A leucine on a loop of the target, a MarR family transcriptional regulator from Nocardia, lies among several side chains of the starting nanobody. A tryptophan on a strand and an arginine on a helix also belong to the site.

Target sequence: MAFTESEAKVLGALSNLDPTEALAVRQLCRATRLPETSIHRALLRLSRTGLAMGTLQGPARWRCTNRGRLAITRPVYREYAGTRP

Starting nanobody: QVQLQESGGGLVQAGGSLRLSCAASGYTGDIVLTGWYRQAPGKEREFVAAISTSGGTDYADSVKGRFTISRDNAKNTVYLQMNSLKPEDTAVYYCAALSLGYEQKQYWGQGTQVTVSS

Predicted structure:
Amino acid sequence: MAFTESEAKVLGALSNLDPTEALAVRQLCRATRLPETSIHRALLRLSRTGLAMGTLQGPARWRCTNRGRLAITRPVYREYAGTRP
Amino acid sequence: QVQLQESGGGLVQAGGSLRLSCAASGYTGDIVLTGWYRQAPGKEREFVAAISTSGGTDYADSVKGRFTISRDNAKNTVYLQMNSLKPEDTAVYYCAALSLGYEQKQYWGQGTQVTVSS
């Protein structure tokens, strides 16, 4: 399954985090330069496919799953894998 | 709008088990995460467990190995199997769901009481 540009940017930003770190939607907006609606749409699809997961420990924050880290390492997504929050 | 209804609470002796259910109704298509919180008298509400629509799970350290969260997608229902119950597990258990529709929104059930006697 191919990612949209928004999905790749969001997953890239999450994949560069320490495994214990997670980002709120506003932090993802800043890291990706995408509007909140695009972040929501990307996270919905990434969550449905098991590539990102939200937390309920405190305010909702988002992290990359192991499957997500594997997916973003494919060569076609190389330009996104180095994105830092 | 999403409605969450908990069931399965009750009184149980220490060492016993209960299974909580959280049935979701309304527009559930944008729910990405469902889970449980609990609140004992005089304490802050604390996270217990969560499960994503893809099956990923997360647990509070205090319940790991004793509680199991699961889901039945066909019924829009999430379950919390609570084993090896202790008196400190006594609380009102609340179901919560996170939606990523037009806006990020968290929905809450009304709670179900769990009482563990020694």

All structures and binding effects described here are predicted by computation, and none is measured. Residues are numbered sequentially along each chain, not by an antibody scheme. Each round mutates the baseline, the best nanobody so far.

Q: What comes of glutamine in place of Gly29 (CDR1), arginine in place of Ser54 (CDR2) and aspartate in place of Gly101 (CDR3)?

A: Predicted affinity decreases sharply. Gly29 has a backbone hydrogen bond to target Arg48, while Ser54 and Gly101 only graze the site. The variant cannot be placed reliably, so contacts cannot identify the cause.

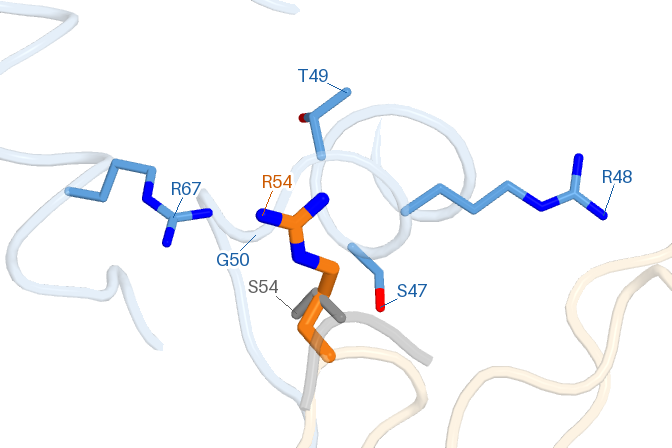
Arginine (orange) in place of Ser54 (gray), with target residues including Ser47, Arg48 and Gly50 in blue. The close-ups each come from a single predicted structure, whose polar contacts are dashed; a bond that most other predictions lack is treated as absent in the text.

Q: How does valine in place of Thr53, in CDR2, fare?

A: It is expected to enhance affinity and enters the baseline. Threonine hardly reaches target Ser47 and Arg48, whereas valine rests against both. Exchanging a hydroxyl for a methyl probably improves the fit against this helix.

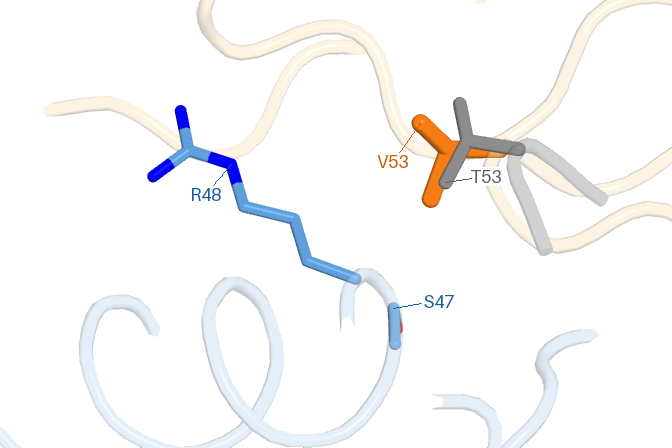
Valine in place of Thr53, beside target Ser47 and Arg48.

Q: What about isoleucine in place of Leu33 in CDR1, with valine in place of Leu100 and isoleucine in place of Gln104 in CDR3?

A: The set is predicted to be advantageous and is carried forward. Ile104 packs against target His40 and Trp62, which glutamine only brushes, while positions 33 and 100 give up target Gly54 and Leu43, respectively. Binder Tyr37 gains a hydrogen bond and Ala96 reaches target Leu56, although Ser54 loses a hydrogen bond. Nonpolar cover for the target's rings may help, but no mutation is isolated.

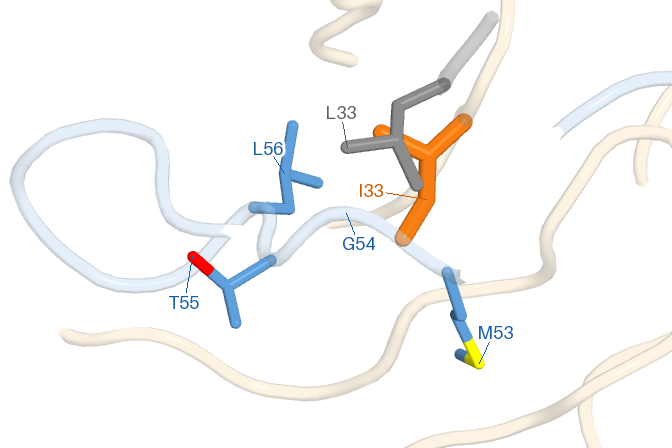
Isoleucine in place of Leu33, beside target Gly54, Thr55 and Leu56.

Q: What does glutamate in place of Tyr102, in CDR3, do?

A: It is predicted to be tolerated, and the baseline stays. Either residue bonds to target His40 through its backbone, which may be why the side chain matters little.

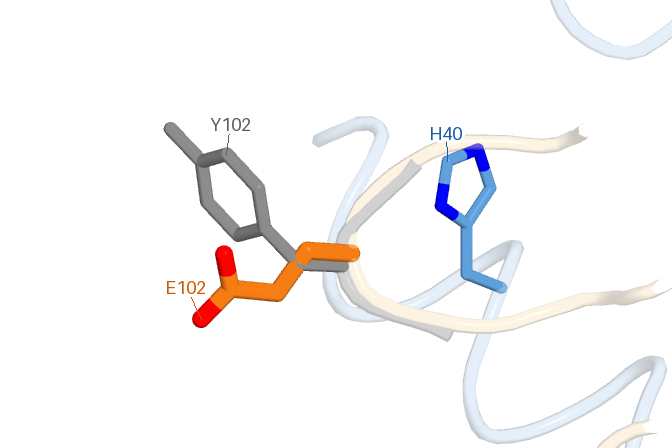
Glutamate in place of Tyr102, beside target His40.

Q: What follows from alanine in place of Val100 and asparagine in place of Gly101, both in CDR3?

A: The pair is expected to hurt badly. Valine lies against target His40 and Trp62, but the smaller alanine meets Leu44 instead. Asn101 lacks glycine's backbone hydrogen bond to His40, so both mutations may loosen this patch.

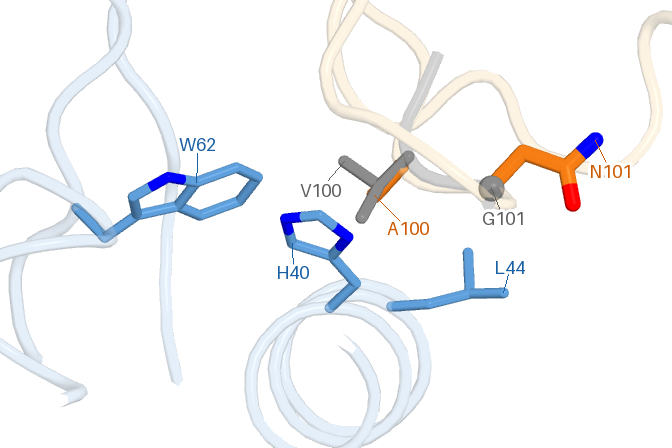
Alanine in place of Val100 and asparagine in place of Gly101, with target His40, Leu44 and Trp62.

Q: How do alanine in place of Ser54 (CDR2) and arginine in place of Gln106 (CDR3) fare?

A: Predicted affinity increases, and both join the baseline. Glutamine only skims target Leu56, while arginine hydrogen-bonds to the backbone of Leu56 and Gly58. Its long reach and donor groups suit loop carbonyls, making it the likelier contributor, since position 54 remains peripheral.

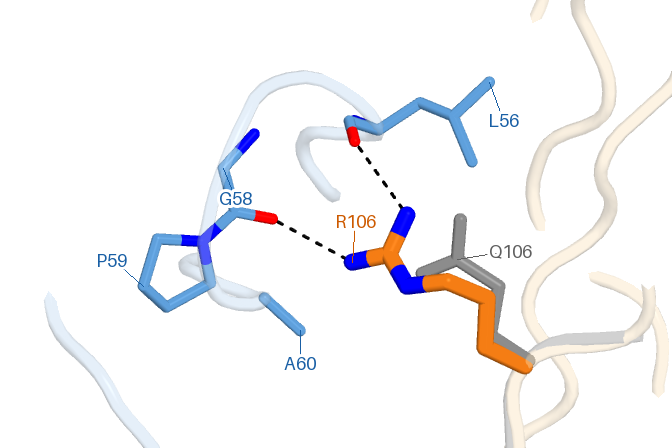
Arginine in place of Gln106, near target Leu56 and Gly58.

Q: What happens with asparagine in place of Asp58 (CDR2) and glutamate in place of Arg106?

A: This is predicted to be severely damaging. Neutral asparagine gives up a salt bridge to target Arg63, and glutamate cannot donate arginine's hydrogen bonds to the target loop. Binder Phe47 and Ala50 also lose their hold on target Leu56.

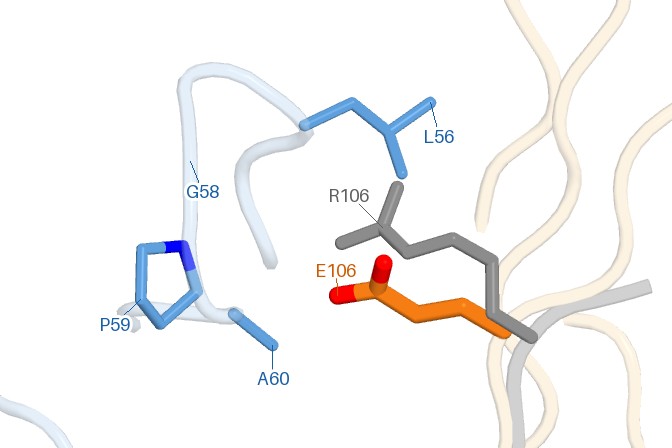
Glutamate in place of Arg106, near target Leu56, Gly58 and Pro59.

Q: And tryptophan in place of Val53, with isoleucine in place of Ala97 (CDR3)?

A: They are expected to reduce affinity. Position 53 shifts from target Ser47 to Arg48, and the salt bridges from binder Asp30 to Arg48 and Asp58 to Arg63 disappear. Position 97 scarcely meets the target either way, so the bulky indole may be the disturbance.

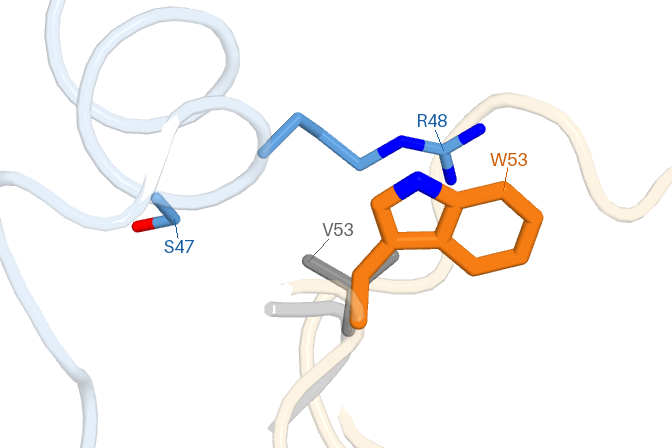
Tryptophan in place of Val53, beside target Ser47 and Arg48.

Q: What results from leucine in place of Ile33 and tyrosine in place of Arg106?

A: Predicted affinity decreases. Leucine adds packing against target Gly54 and Thr55. Tyrosine leans on target Leu56 and bonds to the Ala60 backbone, but arginine's bonds are gone, as is that from binder Tyr37 to target Gly58. The new contacts apparently do not compensate.

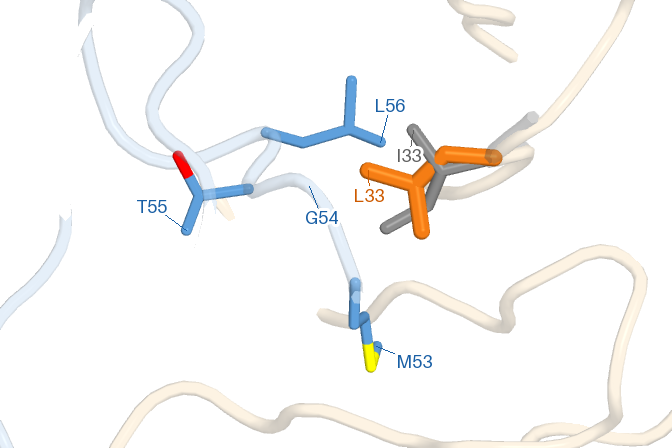
Leucine in place of Ile33, along target Met53 to Leu56.

Q: What about serine in place of Gly29 and arginine in place of Gly35 in CDR1, with valine in place of Leu98 in CDR3?

A: A large decrease in affinity is predicted. Ser29 keeps the backbone bond to target Arg48. Unlike glycine, Arg35 bonds to the target loop, yet binder Tyr37 loses its own bonds and packing there, suggesting displacement. The shorter Val98 no longer reaches target Ala60 and Trp62.

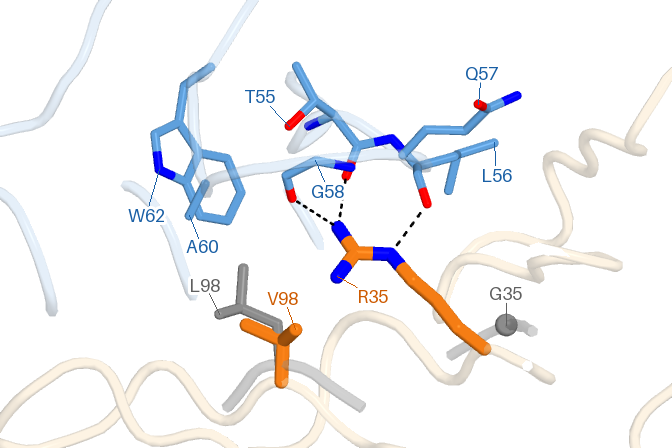
Arginine in place of Gly35 and valine in place of Leu98, with target Leu56, Gly58, Ala60 and Trp62.

Q: What is the effect of aspartate in place of Ala96 and proline in place of Val100, in CDR3?

A: They are expected to hurt greatly, and no dependable binding arrangement emerges. In the baseline, Ala96 touches target Leu56, and Val100 touches His40 and Trp62. A charge beside the leucine could be costly, and proline could distort CDR3.

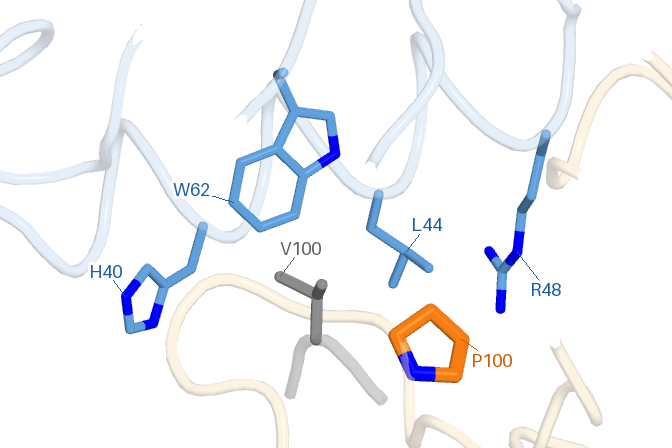
Proline in place of Val100, overlaid on the baseline pose near target His40 and Trp62.

Q: How does serine in place of Glu103, in CDR3, fare?

A: Predicted affinity is about the same, so Glu103 stays. Both residues merely brush target His40, suggesting that the charge contributes little.

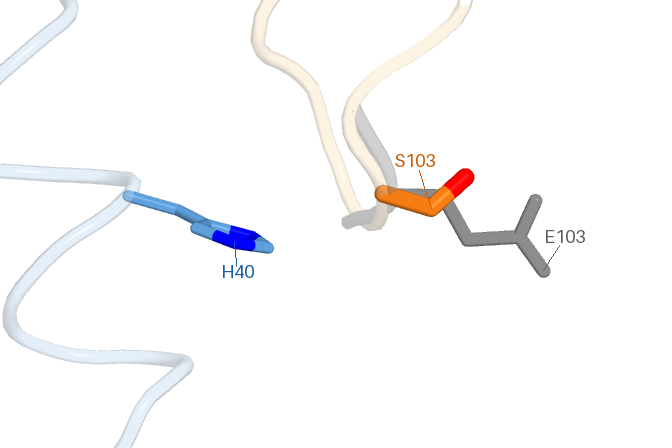
Serine in place of Glu103, near target His40.

Q: What comes of valine in place of Gly29, glycine in place of Ala96 and proline in place of Gly101?

A: The combination is predicted to be highly damaging, leaving the nanobody's position uncertain. The original residues contact target Arg48, Leu56 and His40, respectively. Each mutation alters backbone freedom, and proline also removes an amide hydrogen, so changed loop shapes are a plausible cause.

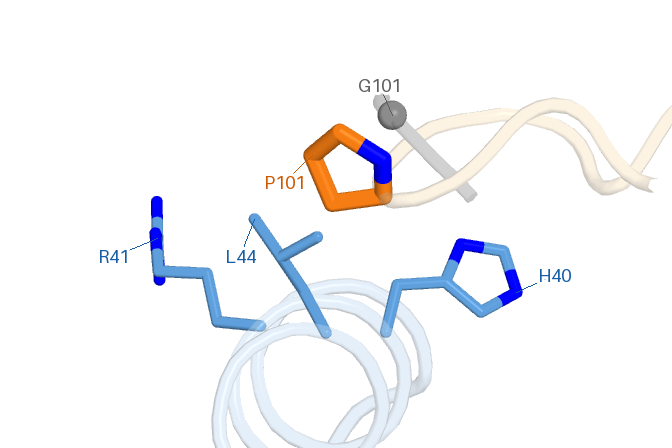
Proline in place of Gly101, with target His40, Arg41 and Leu44.

Q: What happens with glutamine in place of Gly29 and lysine in place of Tyr102?

A: The pair is predicted to be tolerated but is not kept. The backbone bonds to target Arg48 and His40 survive. This hints that Gln29 is not the main problem in the first round, though the baseline differs.

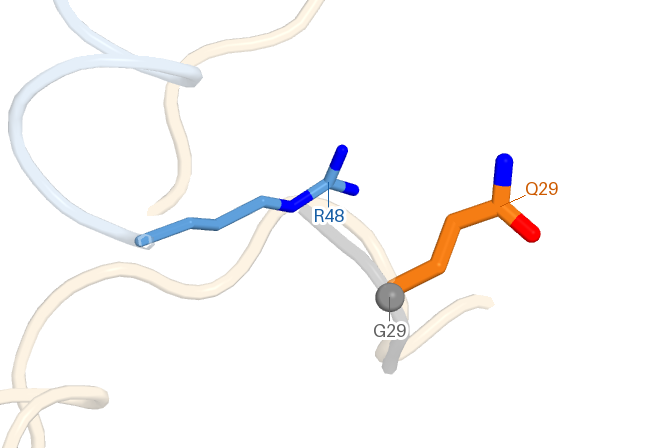
Glutamine in place of Gly29, beside target Arg48.

Q: And aspartate in place of Val53, with tyrosine in place of Ile104?

A: They are expected to reduce affinity. Where the old residues only pack, Asp53 adds a hydrogen bond to target Ser47 and Tyr104 adds one to Trp62. However, binder Asp58, Leu98 and Gly101 lose their links to target Arg63, Trp62 and His40, which may outweigh the gains.

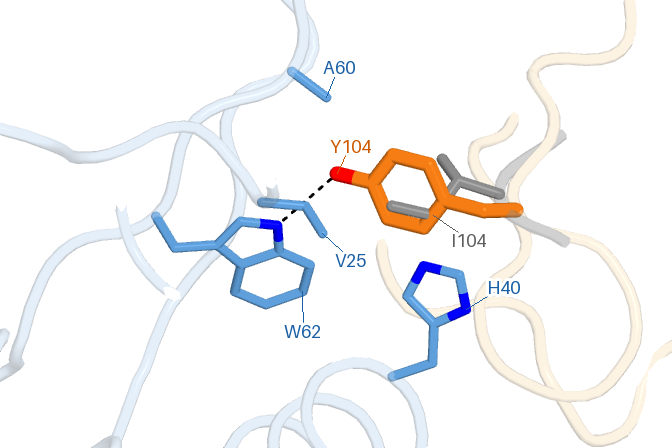
Tyrosine in place of Ile104, among target Val25, His40, Ala60 and Trp62.

Q: What follows from threonine in place of both Val100 and Arg106?

A: Predicted affinity decreases. Thr100 bonds to the backbone of target His40 and meets Leu43 and Leu44, but leaves Trp62, and binder Gly101 loses its bond. Thr106 has no lasting contact, probably being too short to reach the target loop.

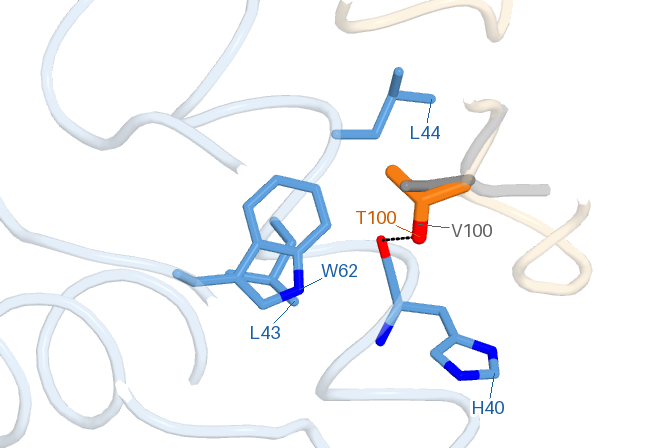
Threonine in place of Val100, with target His40, Leu43, Leu44 and Trp62.

Q: What about phenylalanine in place of Ile33, arginine in place of Ala50 (CDR2) and glutamine in place of Val100?

A: This is expected to hurt severely, and the complex cannot be modelled with confidence. Ile33 and Ala50 sit against target Leu56, where larger residues may not fit. Polar glutamine may also be a poor substitute for valine against target His40 and Trp62.

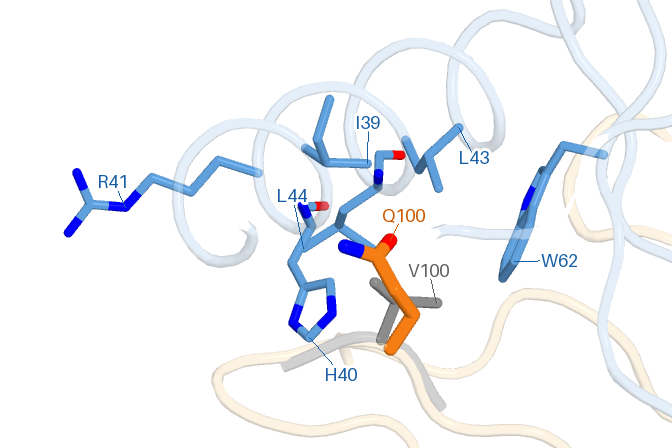
Glutamine in place of Val100, overlaid on the baseline pose near target His40, Leu44 and Trp62.

Q: What does asparagine in place of Asp30, in CDR1, do?

A: It is predicted to be neutral, and Asp30 stays. The salt bridge to target Arg48 becomes a hydrogen bond, with added packing against Leu44, apparently an even trade.

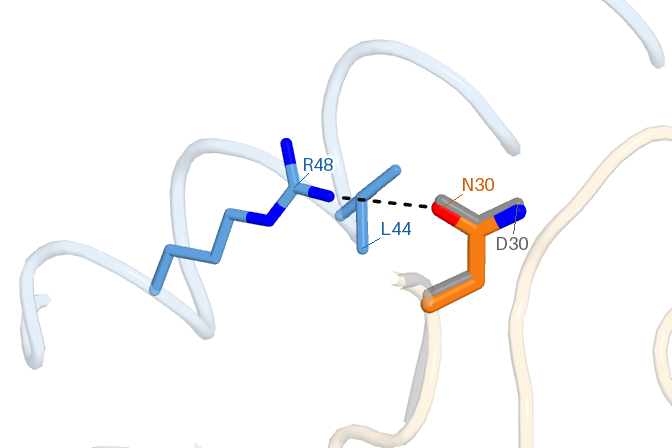
Asparagine in place of Asp30, beside target Leu44 and Arg48.

Q: How do phenylalanine in place of Gly56 (CDR2) and isoleucine in place of Leu98 fare?

A: Predicted affinity hardly moves, and neither is kept. Phenylalanine lies against target Gly50, Met53 and Thr65, where glycine offers almost nothing. Ile98 retains target Ala60 but trades Trp62 for Leu56. The contacts do not reveal whether the effects cancel or are both small.

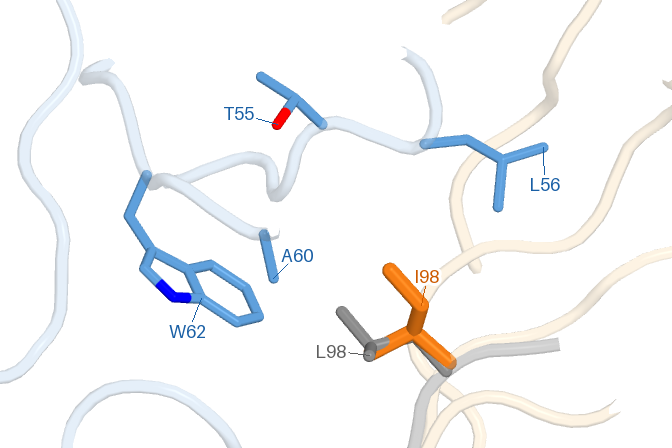
Isoleucine in place of Leu98, with target Leu56, Ala60 and Trp62.

The best design carries Ile33, Val53, Ala54, Val100, Ile104 and Arg106. Its interface is modelled confidently, and it is predicted to bind far better than the starting nanobody.

Final sequence: QVQLQESGGGLVQAGGSLRLSCAASGYTGDIVITGWYRQAPGKEREFVAAISVAGGTDYADSVKGRFTISRDNAKNTVYLQMNSLKPEDTAVYYCAALSVGYEIKRYWGQGTQVTVSS

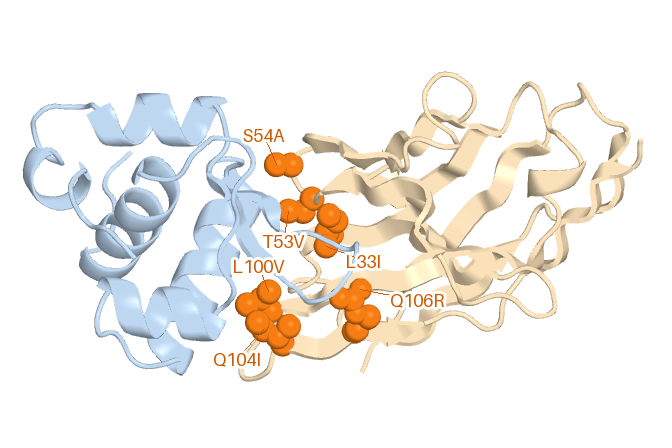
The final complex, with the target pale blue, the binder pale orange and the side chains that differ from the start as orange spheres.

The predictions favor a binder that surrounds target Leu56 with framework Tyr37 and Phe47, aliphatic Ile33, and small Ala50 and Ala96, while Tyr37 and Arg106 donate hydrogen bonds to that loop's backbone. Around target His40 and Trp62, they favor medium-sized nonpolar side chains at binder positions 98, 100 and 104, supported by backbone bonds from 101 and 102.

At binder position 53, compact valine against target Ser47 is the only predicted gain traced to a single mutation. Binder Asp58 pairs with target Arg63, and either aspartate or asparagine at position 30 serves target Arg48. The side chains at 102 and 103 appear freer to vary.

The predictions argue against bulk or charge at binder positions 35, 50 and 96, tryptophan or aspartate at 53, and giving up Val100 or Arg106, although these warnings all come from combined mutations. New contacts are not expected to help when they cost the established packing and hydrogen bonds.